# Substitutions in a minibinder against a Hymenobacter STAS/SEC14 domain-containing protein

The target was a STAS/SEC14 domain-containing protein from Hymenobacter.

Target sequence: MASSPALFRPYFQNAAASISYAPNGNYLVLSWSAVKASPEELRAVYEQALRAMQQQGIRKVLSNHGARPPLPAAVSTWVAEEWIPQAVRETGYSHCAVVENQSALGRLVAQSIGAQLPGKLLTFRYFPTQAEAAAWLGAR

Starting binder sequence: MSIEVDAEEFLRQLREYYPNNGDFKIVPAKDPDGENIYLVYLRLGSFISVFQIKRGRVRLVEVIR

All structures and effects on binding described here were computed predictions, not measurements.

## Round 1: S46→G

The binder substitution S46→G was predicted to leave binding essentially unchanged. S46, a loop residue, had formed a hydrogen bond to target E81, and glycine made one through its backbone, suggesting that the hydroxyl was dispensable. Elsewhere, binder Y18 gained a hydrogen bond to the backbone of target L71, while binder I3 lost its packing against target Y126 and binder Q13 its hydrogen bond to target S103. Serine was retained.

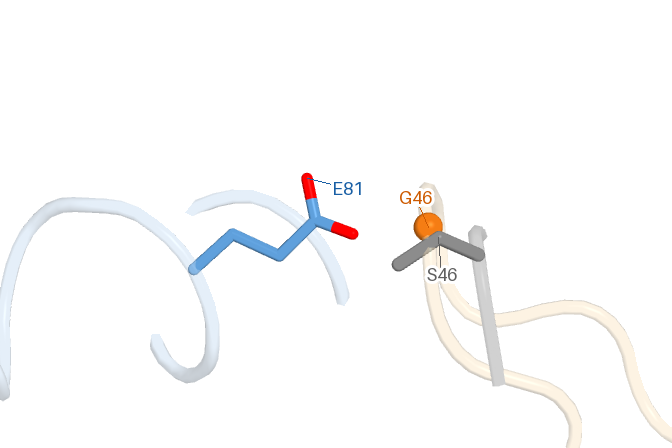
S46→G beside target E81, with the old side chain in gray, the new residue in orange and the target in blue. Only one of the repeated predictions is pictured each time, with dashes for its possible hydrogen bonds; the text goes by what most predictions agree on, which may be fewer bonds.

## Round 2: R59→K

Predicted binding stayed about the same with R59→K, in the binder's fourth strand. Arginine and lysine both only grazed target L108, so the exchange preserved a positive charge at a position with little part in the interface. It was not adopted.

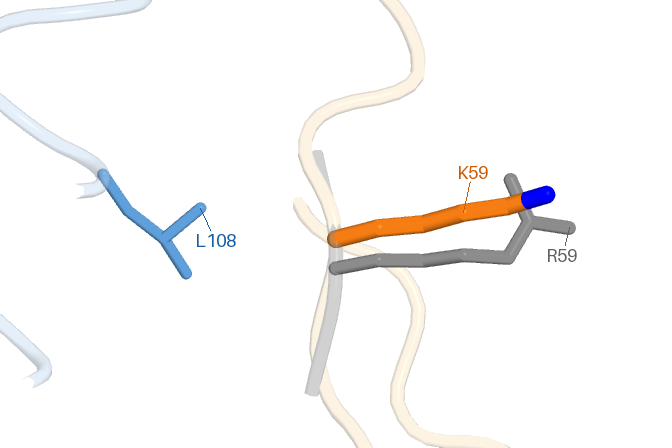
R59→K, shown with target L108.

## Round 3: F47→A

F47→A, in the third strand, was predicted neither to improve nor to impair binding. Alanine still lay against target Q116, as phenylalanine had. Since an entire aromatic ring could be removed, it probably contributed little in this design. The starting sequence remained the best design so far.

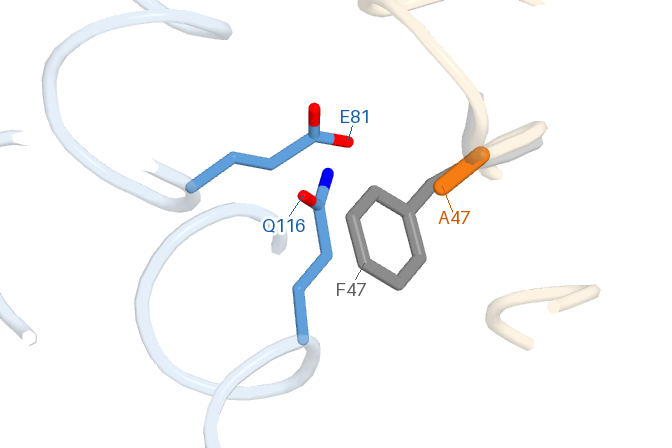
F47→A, shown with target E81 and Q116.

## Round 4: Y17→L

In the first helix, Y17→L was predicted to impair binding. Tyrosine had rested against target K36, P70 and L105. Leucine kept the nonpolar partners P70 and L105 but no longer reached K36, and the neighboring binder residue Y18 lost contact with L105. A hydrophobic side chain alone thus seemed insufficient at a site that included a lysine, and tyrosine stayed.

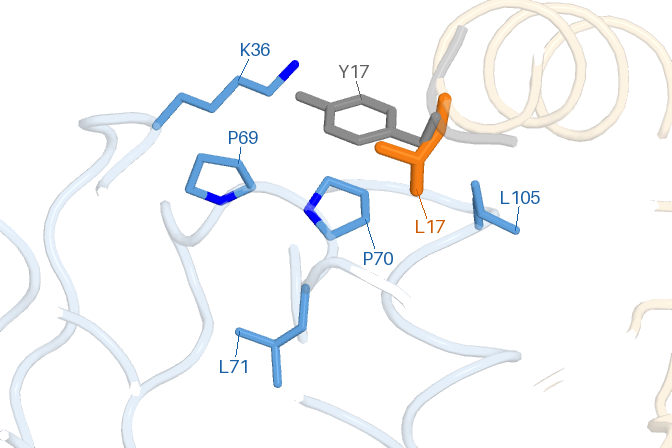
Y17→L among target K36, P69, P70, L71 and L105.

## Round 5: F47→Y

F47→Y made no appreciable difference to predicted binding. Tyrosine, which adds a hydroxyl to the ring, preserved this strand position's contact with target Q116 and also touched target E81. The additional contact brought no evident benefit, and the substitution was set aside.

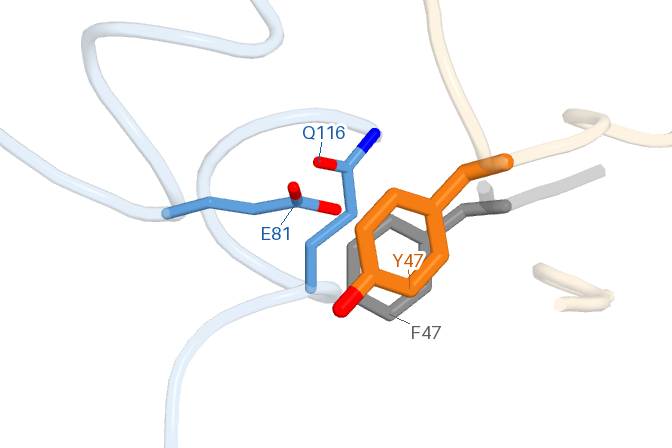
F47→Y near target E81 and Q116.

## Round 6: V63→E

With V63→E in the fourth strand, binding was predicted to remain much as before. Valine had packed against target Q116; glutamate did so too and added hydrogen bonds to target S112 and Q116. A carboxylate gives up interactions with water to form such bonds, which may have canceled their value. V63 was kept.

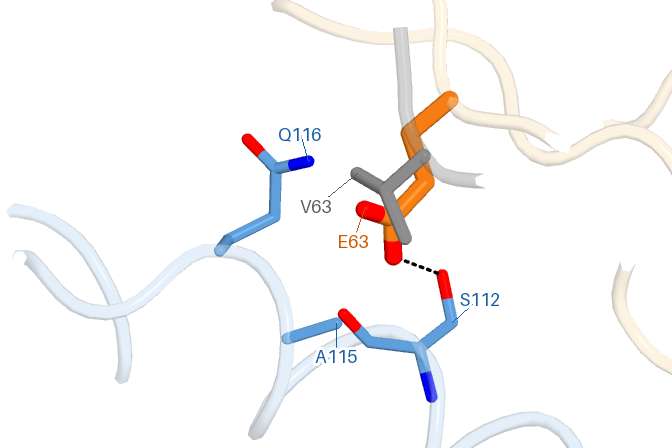
V63→E alongside target S112, A115 and Q116.

## Round 7: I37→V

I37→V shortened a side chain in the second strand and had little predicted effect on binding. Neither residue made a persistent contact with the target, consistent with a conservative change outside the interface. The substitution was not carried forward.

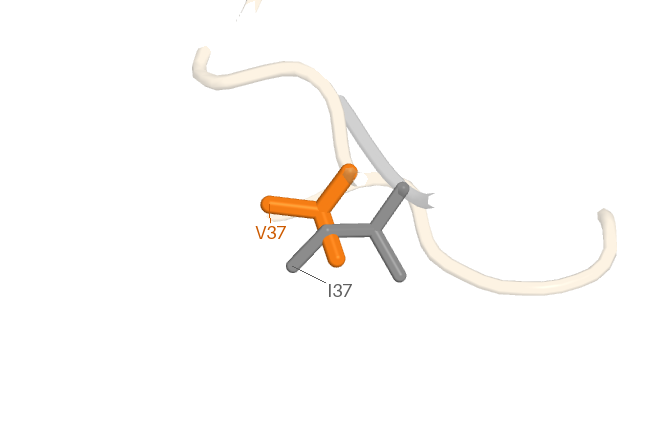
I37→V, with no target residue near enough to be drawn.

## Round 8: Y17→N

The substitution Y17→N was predicted to leave binding about level with that of the best design so far. Asparagine maintained the first helix's packing against target P70 and L105, and replaced tyrosine's packing against target K36 with a hydrogen bond. Together with the leucine result, this suggested that a neutral side chain able to engage K36 could stand in for the ring. With no gain, Y17 remained.

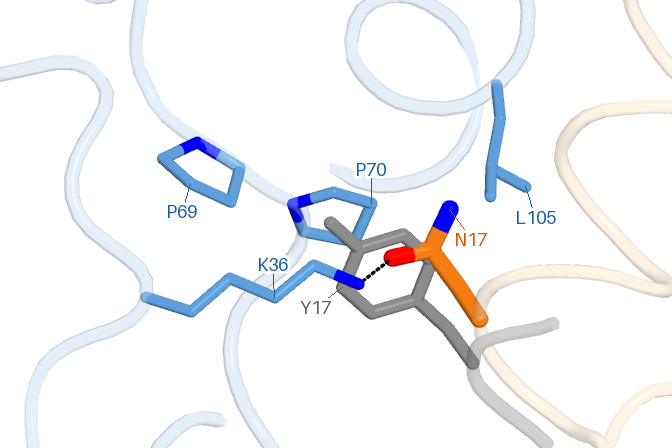
Y17→N among target K36, P69, P70 and L105.

## Round 9: S49→P

Little change in binding was predicted for S49→P, in the third strand. Serine's hydrogen bond to target S112 gave way to simple packing against the same residue. Binder Y18 also gained a hydrogen bond to the backbone of target L71, and binder I3 lost contact with target Y126. Proline often disrupts strands because it lacks a backbone NH; here it appeared to be tolerated, but it was not adopted.

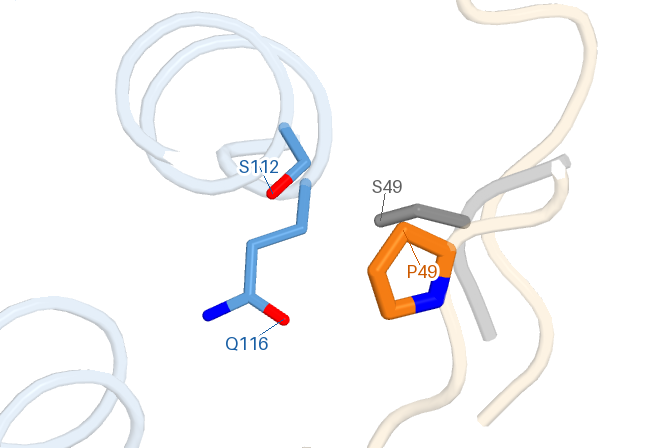
S49→P near target S112 and Q116.

## Round 10: M1→Q

At the binder's N terminus, M1→Q was predicted to improve binding. Methionine had only brushed target Q111. Glutamine hydrogen-bonded to Q111 through its own backbone, formed a hydrogen bond to the backbone of target Y126, and packed against that residue. An amide can both donate and accept hydrogen bonds, which plausibly helped fasten the terminal loop to the target strand carrying Y126. This variant became the best design so far.

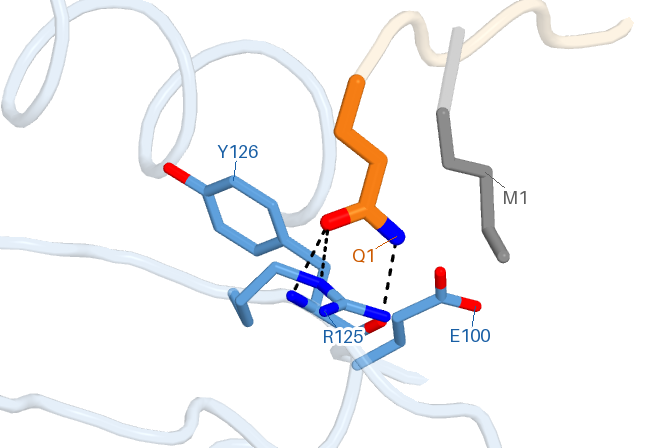
M1→Q beside target E100, R125 and Y126.

## Round 11: F51→W

F51→W, made in the third strand of the Q1 design, was predicted to boost binding. Phenylalanine had contacted target L108, whereas the larger indole spanned both L108 and V109 on the target helix. Binder F47 also gained packing against target S112 and I113 while losing a contact with target E81. Fuller coverage of the helix's nonpolar surface was a likely contributor, and W51 was carried forward with Q1.

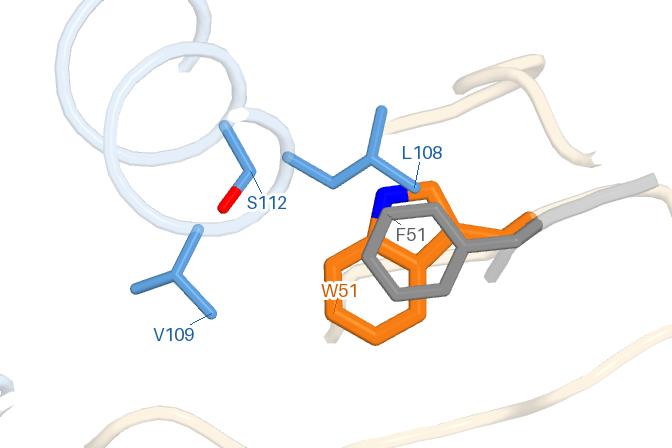
F51→W against target L108, V109 and S112.

## Round 12: Q13→E

In the first helix, Q13→E was predicted to improve binding greatly. The contacts alone did not explain this: both residues packed against target S103 and L105 and formed hydrogen bonds to S103 and to the backbone of target A104 and L105.

Those backbone groups lay at the start of a target helix, where free NH groups and a partial positive charge generally favor an anion. Glutamate may therefore have capped the helix more effectively than neutral glutamine. E13 joined Q1 and W51 in the best design so far.

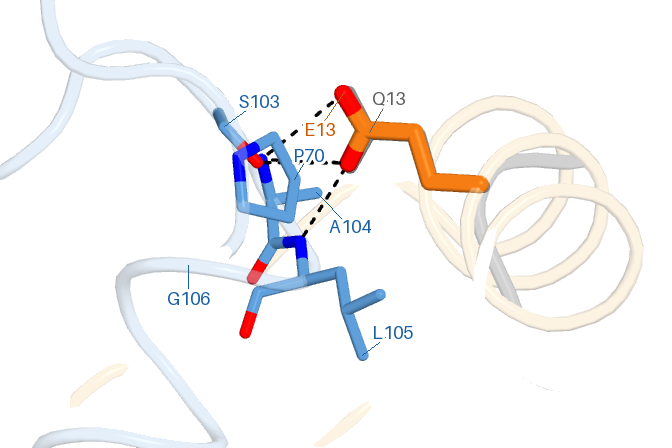
Q13→E with target P70, S103, A104, L105 and G106.

## Round 13: W51→Y

Binding was predicted to hold roughly steady after W51→Y. Tyrosine kept the strand's contact with target L108, gave up target V109 and formed a hydrogen bond to target S112, while binder F47 gained a contact with target A80. The new interactions may have offset the lost packing, so that tyrosine and tryptophan each offered something beyond phenylalanine. W51 stayed in place.

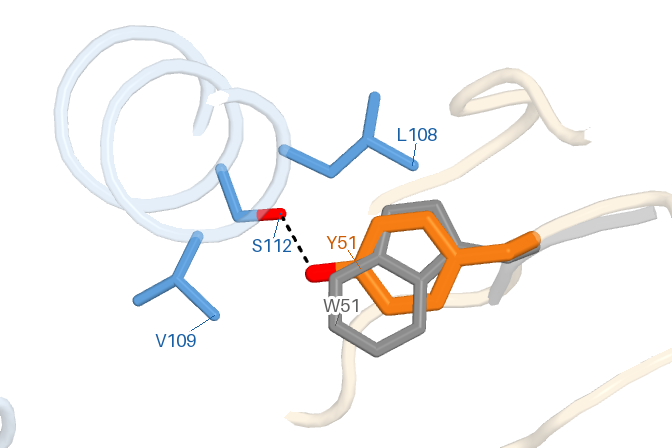
W51→Y against target L108, V109 and S112.

## Round 14: Y17→E

Y17→E was predicted to diminish binding. Glutamate still packed against target P70 and L105, and it formed a salt bridge with target K36, where tyrosine had simply packed. However, the adjacent helix residue, binder E16, lost its own salt bridge to K36. The new charge apparently took over an existing interaction while placing a carboxylate against nonpolar surface. The substitution was rejected.

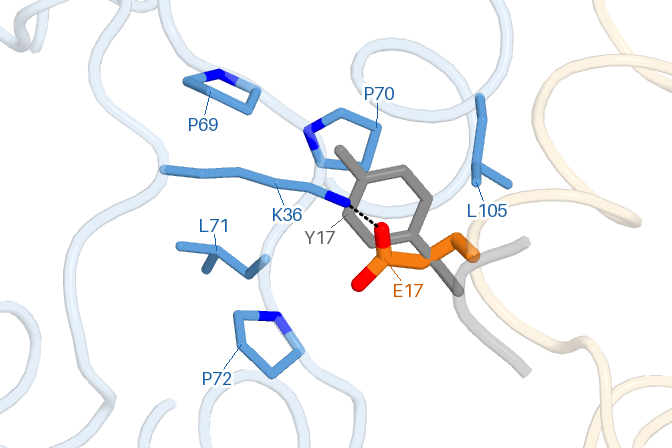
Y17→E among target K36, P69, P70, L71, P72 and L105.

## Round 15: Y17→K

At the same position, Y17→K was predicted to impair binding severely. Lysine retained contact with target P70 and L105 but not with target K36, and the salt bridge from binder E16 to K36 disappeared. Binder F10 and Y18 lost their packing against target A104 and A73, respectively, although binder E13 gained contact with A104 and binder L44 with target V109. Repulsion between the two lysines may have unsettled this part of the interface, and Y17 was kept.

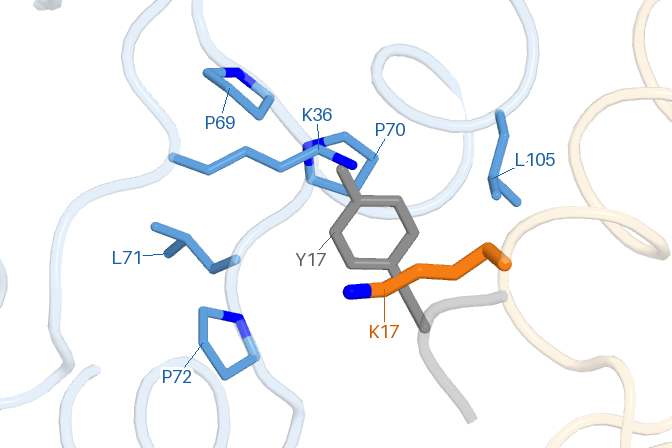
Y17→K among target K36, P69, P70, L71, P72 and L105.

## Round 16: F47→Y

F47→Y, now made alongside Q1, E13 and W51, left predicted binding about the same. In this background phenylalanine lay against target S112, I113 and Q116, whereas tyrosine kept only Q116. As in rounds 3 and 5, the details of packing at this strand position seemed to matter little. F47 was retained.

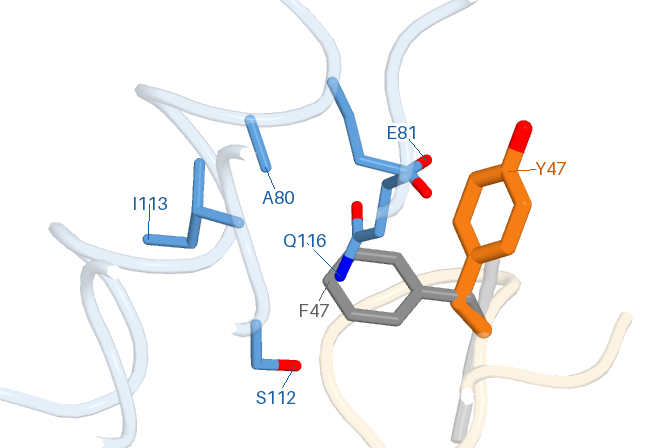
F47→Y with target A80, E81, S112, I113 and Q116.

## The resulting design

The best design overall carried M1→Q/Q13→E/F51→W, a combination predicted to improve binding greatly over the starting design. Its interface was modeled with confidence.

Final binder sequence: QSIEVDAEEFLRELREYYPNNGDFKIVPAKDPDGENIYLVYLRLGSFISVWQIKRGRVRLVEVIR

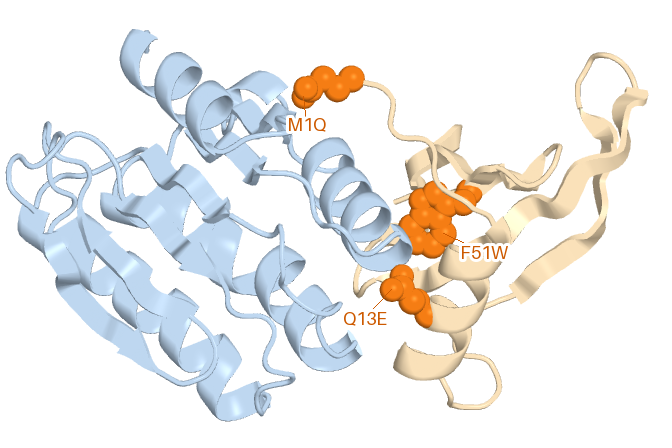
The whole final complex, with the target in pale blue, the binder in pale orange and the side chains that differ from the start as orange spheres.

## What the target favored in a binder

The predictions favored a binder that covered the target helix running from A104 to Q116. Nonpolar binder residues I3, V5, F10, W51 and V58 gathered around target L108, while binder F47, S49, L60 and V63 met the helix farther along. At binder position 51, tryptophan was preferred to phenylalanine, and tyrosine served about as well as tryptophan.

Polar groups were rewarded where they met target backbone. Glutamate at binder position 13, facing the start of the helix at target A104 and L105, gave the largest predicted gain, and glutamine at position 1 helped beside target Y126. By contrast, added hydrogen bonds from binder position 63 brought no clear benefit, nor did the substitutions tried at 37, 46, 47, 49 and 59.

At binder position 17, the predictions favored a neutral side chain, tyrosine or asparagine, that engaged target K36 as well as P70 and L105. The residues to avoid there were leucine, which lost K36, and the charged glutamate and especially lysine, both of which cost binder E16 its salt bridge.